# Editing a nanobody against an Actinomycetes toxin

The target is a toxin from Actinomycetes, or possibly one domain of it.

Target sequence: MAIEYTESAAKHGLTQPEATHVMLNYRWKVEKFGEPRLPGLPAPDLYIGASPSGQMLEVMSYRQEPRDLVIFHVMPLRTKIRNQALDELERRSNQQ

Starting nanobody, numbered sequentially along the chain: QVQLVESGGGVVQAGGSLRLSCAASGSISNIAAMAWYRQAPGNVRRLVAAIHTFINAINYEDSVRGRFTISRDNAENTVSLQMNSLKPEDTAIYYCNVYRLDDYFDRVESSWGQGTQVTVSS

Co-folded model of the target and the binder:
């Protein structure tokens, strides 16, 4: 697996190891979170969880087949993102 | 605000080639993608090709794959569309489009060029 950690991911001072830790140990994950925002791409995946230091983070990524992962957004968890993620997970659970 | 200037349109015989170019200026930080759309008479504007800045992704409409090539030149603020093996159904107004994202990935702002006509005759 090749992982790209973009300049936009790094702009809030968080590192690739912190982001990958959250992606492997997430508390919540929402695939295709929100609406598609870039031409020809689906909505990104969202991961929410604690960094190794215990700080709650939001991490957004795209998967590029077959093996590539692009982490383009990492920052401290915002309350609005947590609420949107939880609402969406509840909505998807109720569709079963 | 972003200003976009398209060039390179014109009239060409079927089987011919054209190269479109779009130069972006103004507030050009945070560009996440540059794209070409086209609109034939009586139809909606549709994505032709997109090239992304912070991921290595290029997307093409199925009907142009293998014939059109989108690229970003050395200036990084200019996107080009090389159109080969042109067909009459490629006749349309072609629009340059730029997508900008804020630092929080909350908003996508798009800017459009004025369009350039491509006419492919039989």
């Amino acid at each position: 697996m090749a992982i790209e950690y973009t300049e936009s991911a790094a702009k809030h001072g968080l590192t690739q190891p912190e982001a990958t830790h959250v992606m492997l140990n997430y508390r919540w994950k929402v695939e295709k979170f929100g609406e598609p925002r870039l031409p020809g791409l689906p909505a990104p995946d969202l991961y929410i969880g604690a960094s190794p230091s215990g700080q709650m983070l939001e991490v957004m990524s795209y998967r590029q087949e077959p093996r590539d992962l692009v982490i383009f957004h990492v920052m401290p968890l915002r309350t609005k993102i947590r609420n949107q993620a939880l609402d969406e997970l509840e909505r998807r659970s109720n569709q079963q | 605000q972003v200003q976009l200037v398209e060039s390179g349109g014109g009239v060409v015989q079927a089987g011919g080639s054209l190269r479109l170019s779009c130069a972006a200026s103004g507030s050009i930080s945070n560009i996440a993608a540059m794209a070409w759309y086209r609109q034939a008479p009586g139809n909606v504007r549709r994505l032709v090709a997109a090239i992304h800045t912070f991921i290595n992704a290029i997307n093409y409409e199925d009907s142009v794959r293998g014939r059109f090539t989108i690229s970003r030149d050395n200036a990084e603020n200019t996107v080009s569309l090389q159109m080969n093996s042109l067909k009459p159904e490629d006749t349309a107004i072609y629009y340059c489009n730029v997508y900008r994202l804020d630092d929080y990935f909350d908003r996508v702002e798009s800017s459009w060029g004025q369009g350039t006509q491509v006419t492919v005759s039989s």

All structures and changes in binding here are computed predictions, not measurements.

## CDR3 and the target's M75 and R78

Q: In round 1, should I expect the binder edit Y104I to leave binding intact, or change it?

A: Predicted binding stays about level with the starting design, which remains the reference for comparison. In CDR3, isoleucine lies against target M75 as tyrosine does and keeps the backbone hydrogen bond to target R78. Neither contact appears to need a ring.

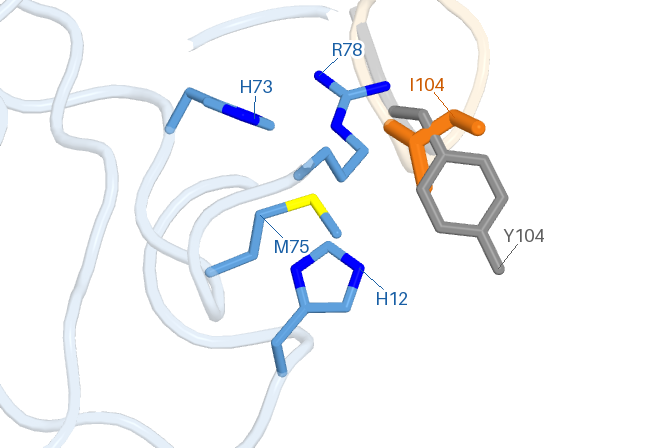
Y104I beside target H12, H73, M75 and R78, with the old side chain gray, the new one orange and target residues blue. In every panel, a dashed line is a polar contact in that particular model; only those that persist from model to model count as bonds in the text.

Q: Round 2, true or false: with R107E, the binder no longer binds as well as the reference.

A: False; it is predicted to bind about as well, and the reference stands. Either side chain only grazes target R37, which probably explains why reversing this CDR3 charge matters so little. Elsewhere, binder N30 gains a hydrogen bond to target K11.

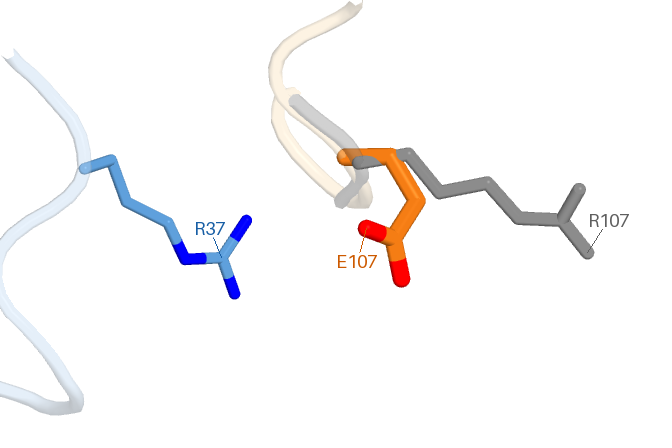
R107E near target R37.

Q: In round 3, are L101H and D106E tolerated without loss of affinity?

A: Yes, with predicted affinity about unchanged, though neither is kept. Binder position 101 makes no lasting contact before or after. D106 forms salt bridges with target R78 and K80, while the longer glutamate holds only R78, and binder F105 loses target H73. A partial charge pairing seems sufficient.

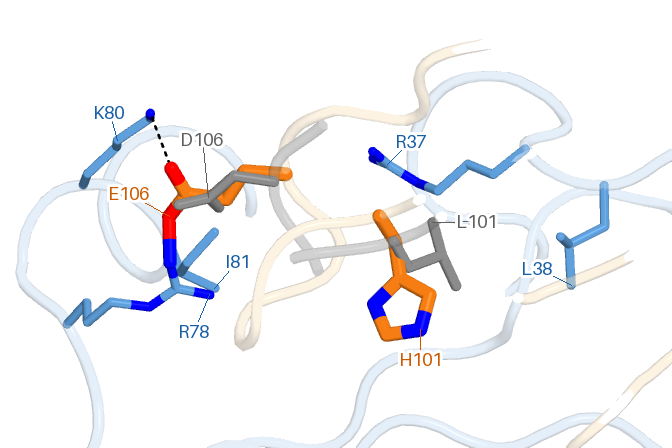
D106E and L101H, with target R37, L38, R78, K80 and I81.

Q: In round 4, should the pair N59D and Y104F be avoided?

A: Yes, predicted binding drops, so the reference stays. In CDR2, N59 hydrogen-bonds to the backbone of target G40, whereas aspartate, which lacks the amide donor, only brushes the loop. F104 keeps tyrosine's contacts with target M75 and R78. That makes N59D the likelier cause, although it is not tested alone.

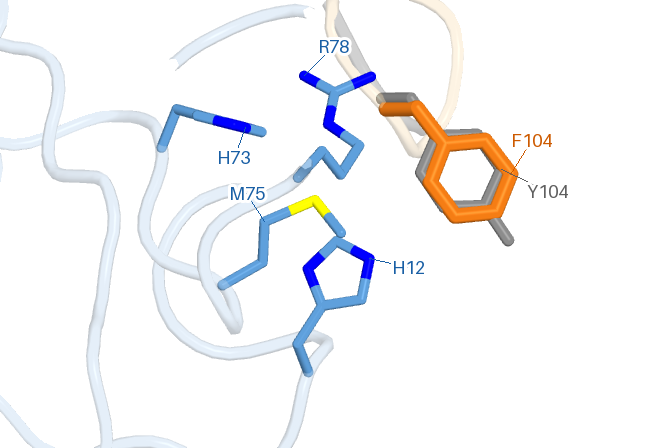
Y104F among target H12, H73, M75 and R78.

## The CDR2 patch and the charged contacts

Q: In round 5, should I expect I55V with A57R to leave binding intact, or change it?

A: The pair leaves predicted binding about the same and is not carried forward. Valine keeps isoleucine's nonpolar contacts with target L41, Y62 and V70 and adds Q64. Arginine rests against target L41, which alanine hardly reaches. The patch apparently accepts a smaller branched side chain.

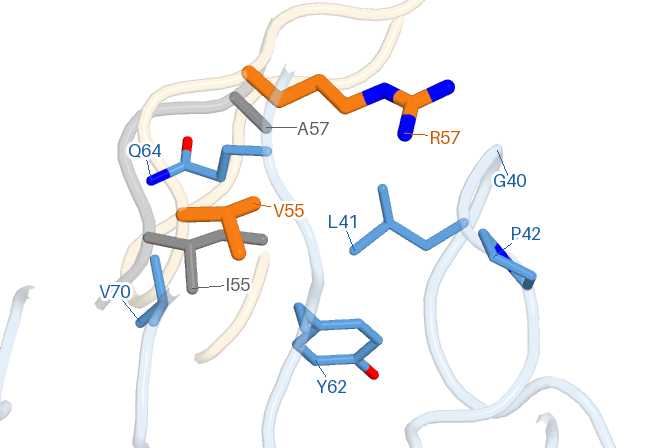
I55V and A57R near target L41, Y62, Q64 and V70.

Q: Round 6, true or false: with A33S and D103T, the binder falls short of the reference.

A: True, it is predicted to bind less well, and both edits are dropped. In CDR1, serine still touches target P39. In CDR3, neutral threonine cannot replace D103's salt bridge to target K11. Binder F54 also loses target T6, and binder N59 its hydrogen bond to target G40. The missing charge is a plausible cause, but the edits are not separated.

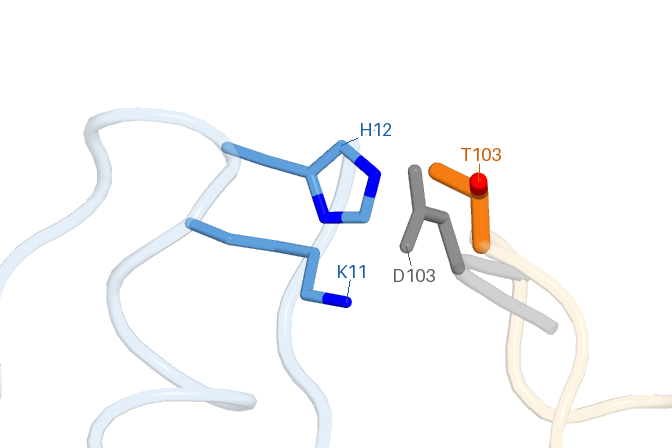
D103T beside target K11 and H12.

Q: In round 7, are I55Y and D106S tolerated without loss of affinity?

A: No, predicted affinity falls and the reference holds. Tyrosine leaves the patch of target L41, Y62 and V70 and only skims E4 and Q64, perhaps because the ring is too bulky. Serine gives up the salt bridges to target R78 and K80. Either loss could account for the result.

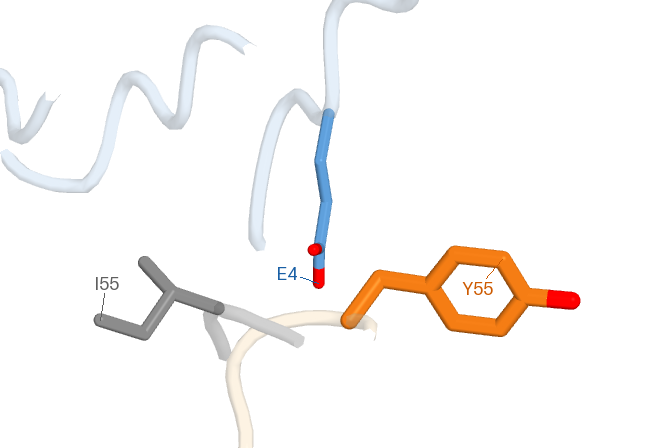
I55Y near target E4, with the old binder laid onto the new pose.

## Around the target's L38 and P39

Q: In round 8, should Y99R be avoided?

A: Not necessarily; it is about neutral in the prediction, and the reference is unchanged. Binder Y99, in CDR3, lies against target L38 and P39. Arginine keeps P39 and loses L38, but its new hydrogen bond to the backbone of target R37 may compensate.

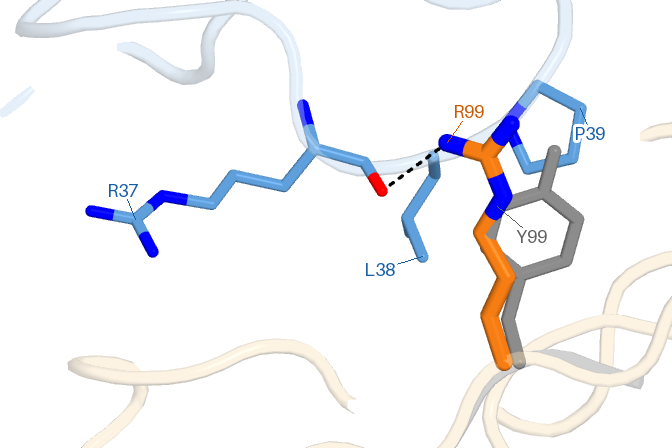
Y99R against target R37, L38 and P39.

Q: In round 9, should I expect A35I to leave binding intact, or change it?

A: It changes predicted binding greatly for the better, and this design becomes the reference. In CDR1, alanine scarcely reaches target P39, while isoleucine sits against its ring, probably filling a nonpolar gap. The neighbors adjust: binder A33 moves its contact from target P39 to L38, and binder H52 gains target G40.

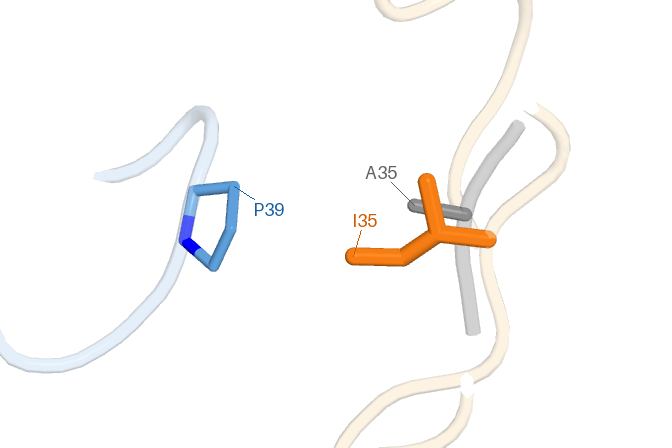
A35I beside target P39.

## Binder N56 and the flanks of CDR3

Q: Round 10, true or false: with N56G, the binder no longer matches the reference.

A: True, it is predicted to bind far less well, so N56 stays. This CDR2 asparagine hydrogen-bonds to target E4, and glycine makes no stable contact. Binder A33 and H52 also lose target L38 and G40, respectively. The hydrogen bond need not be the explanation, since glycine's flexibility could unsettle the whole loop.

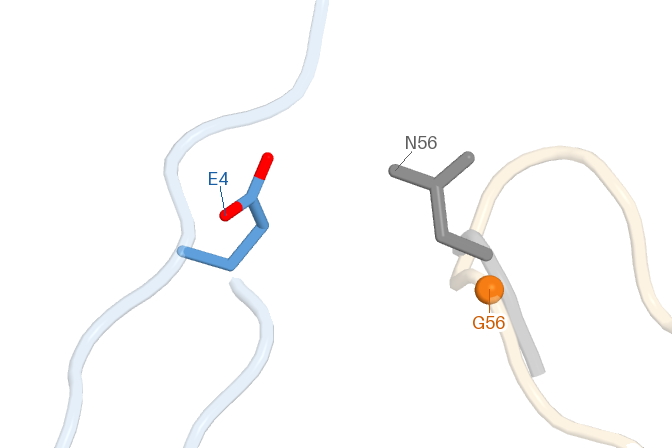
N56G near target E4.

Q: In round 11, are Y99F and V108D tolerated without loss of affinity?

A: No, predicted affinity falls sharply and the pair is discarded. Phenylalanine contacts target R37 and L38 instead of L38 and P39. Aspartate loses valine's contact with target R37, despite their opposite charges. The binder shifts, and its I35 slides from target P39 to L38. Disturbing that fit may be costly, but neither edit can be singled out.

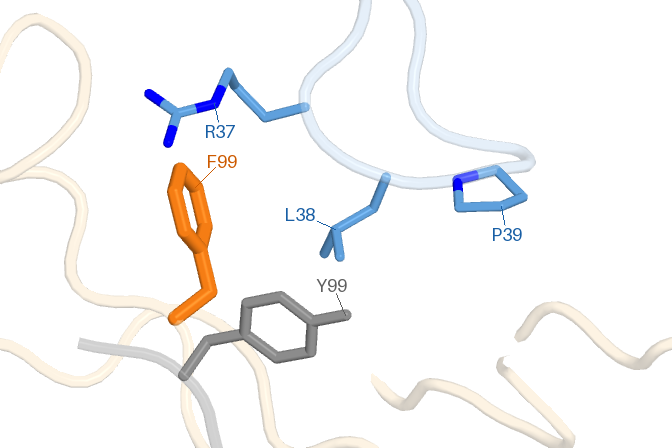
Y99F with target R37, L38 and P39.

Q: In round 12, should the pair N56R and D106T be avoided?

A: Yes, predicted binding drops steeply, and the reference stays. Arginine gains a salt bridge to target E4, but threonine trades those with target R78 and K80 for a backbone hydrogen bond to R37. Binder A33 and F54 also lose target L38. As in round 7, removing the charge at binder position 106 accompanies a loss, again alongside another edit.

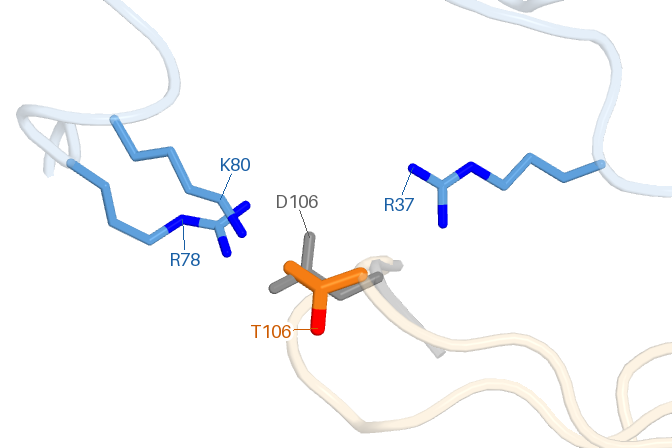
D106T with target R37, R78 and K80.

## The aromatic side chains and their neighbors

Q: In round 13, should I expect H52Y with F105Y to leave binding intact, or change it?

A: The pair changes predicted binding for the better and joins A35I in the new reference. In CDR2, Y52 keeps histidine's contacts with target L38 and L41 and its hydrogen bond to the P39 backbone, but loses G40. Y105 occupies the same pocket as phenylalanine, among target R37, P44, M60, F72 and H73. The larger side chains may fit more snugly, though the contacts do not clearly explain the gain or show which edit supplies it.

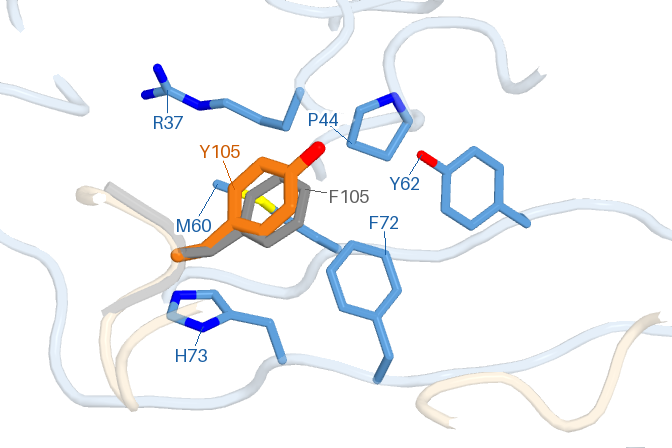
F105Y among target R37, P44, M60, Y62, F72 and H73.

Q: Round 14, true or false: with F54D and Y99I, the binder binds less well than the reference.

A: True, and by a wide predicted margin, so both are dropped. Binder F54 nestles among target L38, L41, Y62 and F72, while aspartate makes only glancing contact with T6, S8 and F72. I99 retains target L38 and P39. Replacing a ring with a charge on a nonpolar patch is the likelier culprit.

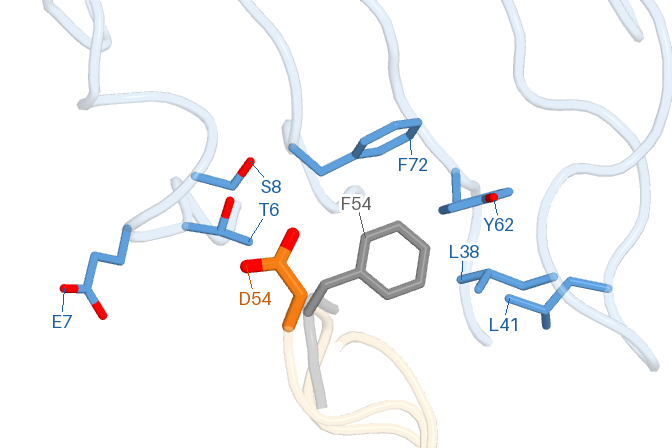
F54D with target T6, S8, L38, L41, Y62 and F72.

Q: In round 15, are A32I and Y104D tolerated without loss of affinity?

A: No, much predicted affinity is lost, and the reference stands. In CDR1, isoleucine makes firmer contact with target L38. D104 keeps target M75 and the backbone bond to R78, and hydrogen-bonds to H12. These contacts do not explain the drop; crowding at binder position 32 or a charge beside target M75 might.

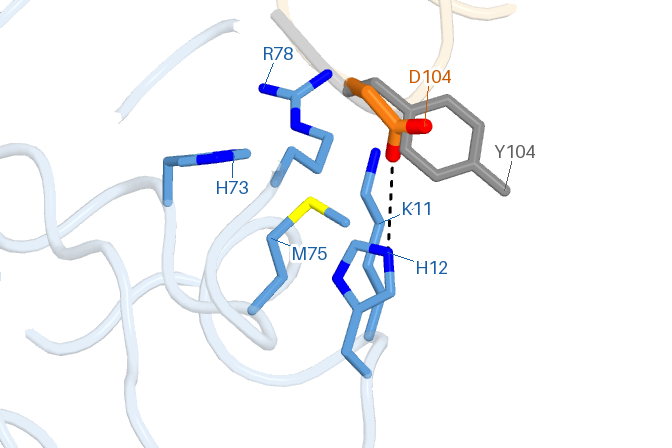
Y104D among target K11, H12, H73, M75 and R78.

Q: In round 16, should N56D be avoided?

A: Not necessarily; it is predicted to be about neutral, and is not kept. Aspartate gives up the hydrogen bond to target E4 and puts a like charge close to it. That bond therefore seems dispensable, which suggests that glycine's cost in round 10 comes from loop shape or flexibility.

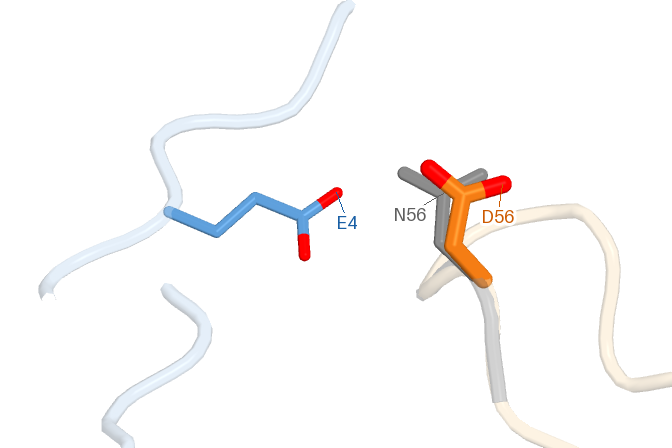
N56D beside target E4.

Q: In round 17, should I expect Y99V with Y105M to leave binding intact, or change it?

A: The pair changes predicted binding for the worse and is set aside. Valine keeps target L38 but loses P39. Methionine holds target F72 and H73 and makes a backbone hydrogen bond to R37, but loses P44 and M60. A flexible chain probably fills this pocket less well than a ring, though V99 may share the blame.

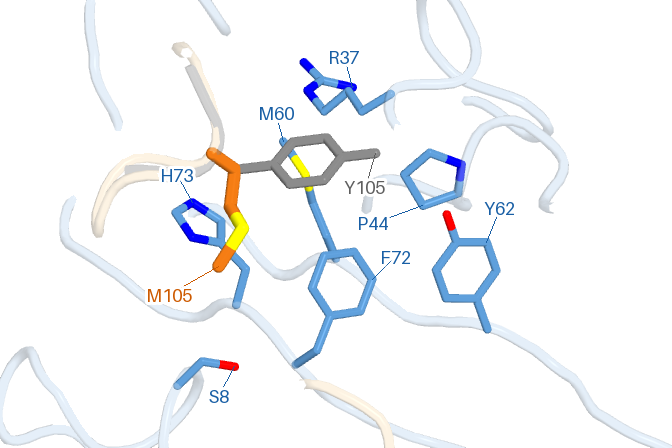
Y105M with target R37, P44, M60, Y62, F72 and H73.

Q: Round 18, true or false: with Y52I, the binder no longer binds as well as the reference.

A: True, predicted binding is far weaker, so Y52 stays. The model cannot place this binder reliably, leaving no new contacts to interpret. Histidine and tyrosine both offer a flat ring to target L38 and L41 and a hydrogen bond to the P39 backbone. Isoleucine's side chain can supply neither, which may be why it fares poorly.

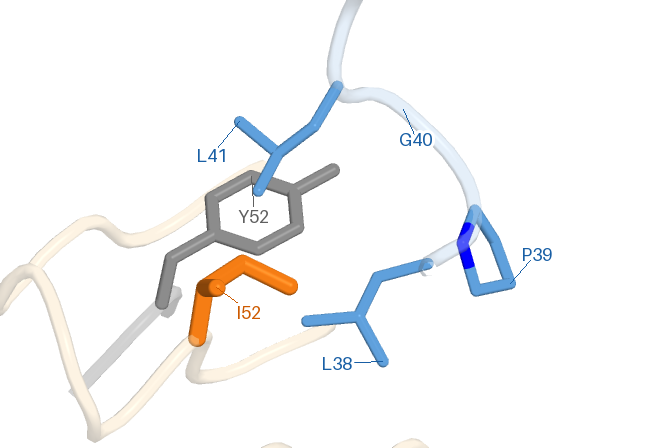
Y52I with target L38, P39, G40 and L41.

Q: In round 19, are F54I and I55L tolerated without loss of affinity?

A: No, predicted affinity drops heavily, and neither is kept. I54 touches target L38 and F72 but loses L41 and Y62. L55 keeps its nonpolar contacts but loses the backbone hydrogen bond to target Q64. Being hydrophobic is apparently not enough here; shape seems to matter at one or both positions.

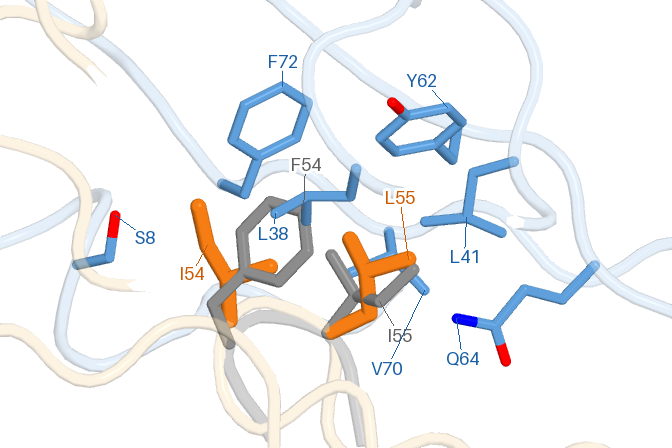
F54I and I55L among target L38, L41, Y62, Q64, V70 and F72.

## What this target wants from a binder

The best design is the reference from round 13, carrying A35I, H52Y and F105Y. It is predicted to bind far better than the start, with a confidently modelled interface.

Final sequence: QVQLVESGGGVVQAGGSLRLSCAASGSISNIAAMIWYRQAPGNVRRLVAAIYTFINAINYEDSVRGRFTISRDNAENTVSLQMNSLKPEDTAIYYCNVYRLDDYYDRVESSWGQGTQVTVSS

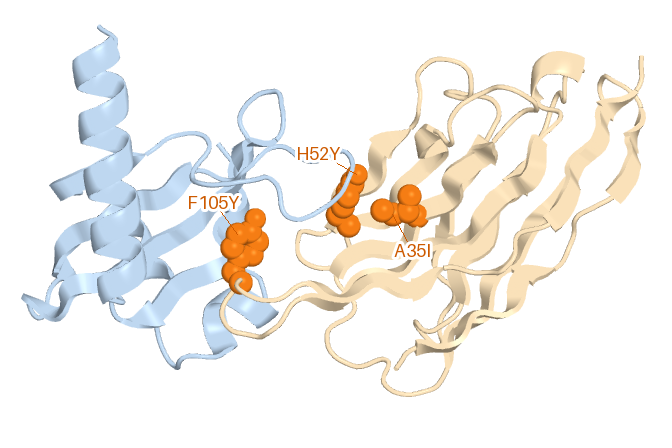
The final complex, with the target pale blue, the binder pale orange and side chains that differ from the start as orange spheres.

The predictions favor a close fit around the target's L38 to L41 loop. Binder I35 against target P39 gives the clearest single gain, and position 52 prefers a ring that can hydrogen-bond. Beside them, the models favor F54 and a compact branched side chain at 55 on the nonpolar patch of target L41, Y62, V70 and F72.

In CDR3, they favor an aromatic at 105 in the pocket by target P44, M60 and F72, an uncharged side chain at 104 against target M75, and acids at 103 and 106 facing target K11 and R78. Much of this rests on paired edits. Binder positions 101 and 107 appear permissive.

The clearest things to avoid, by prediction, are glycine at binder position 56 and isoleucine at 52. Paired edits also argue against aspartate at 54, 104 or 108, a bulky ring at 55, and removing the charge at 103 or 106.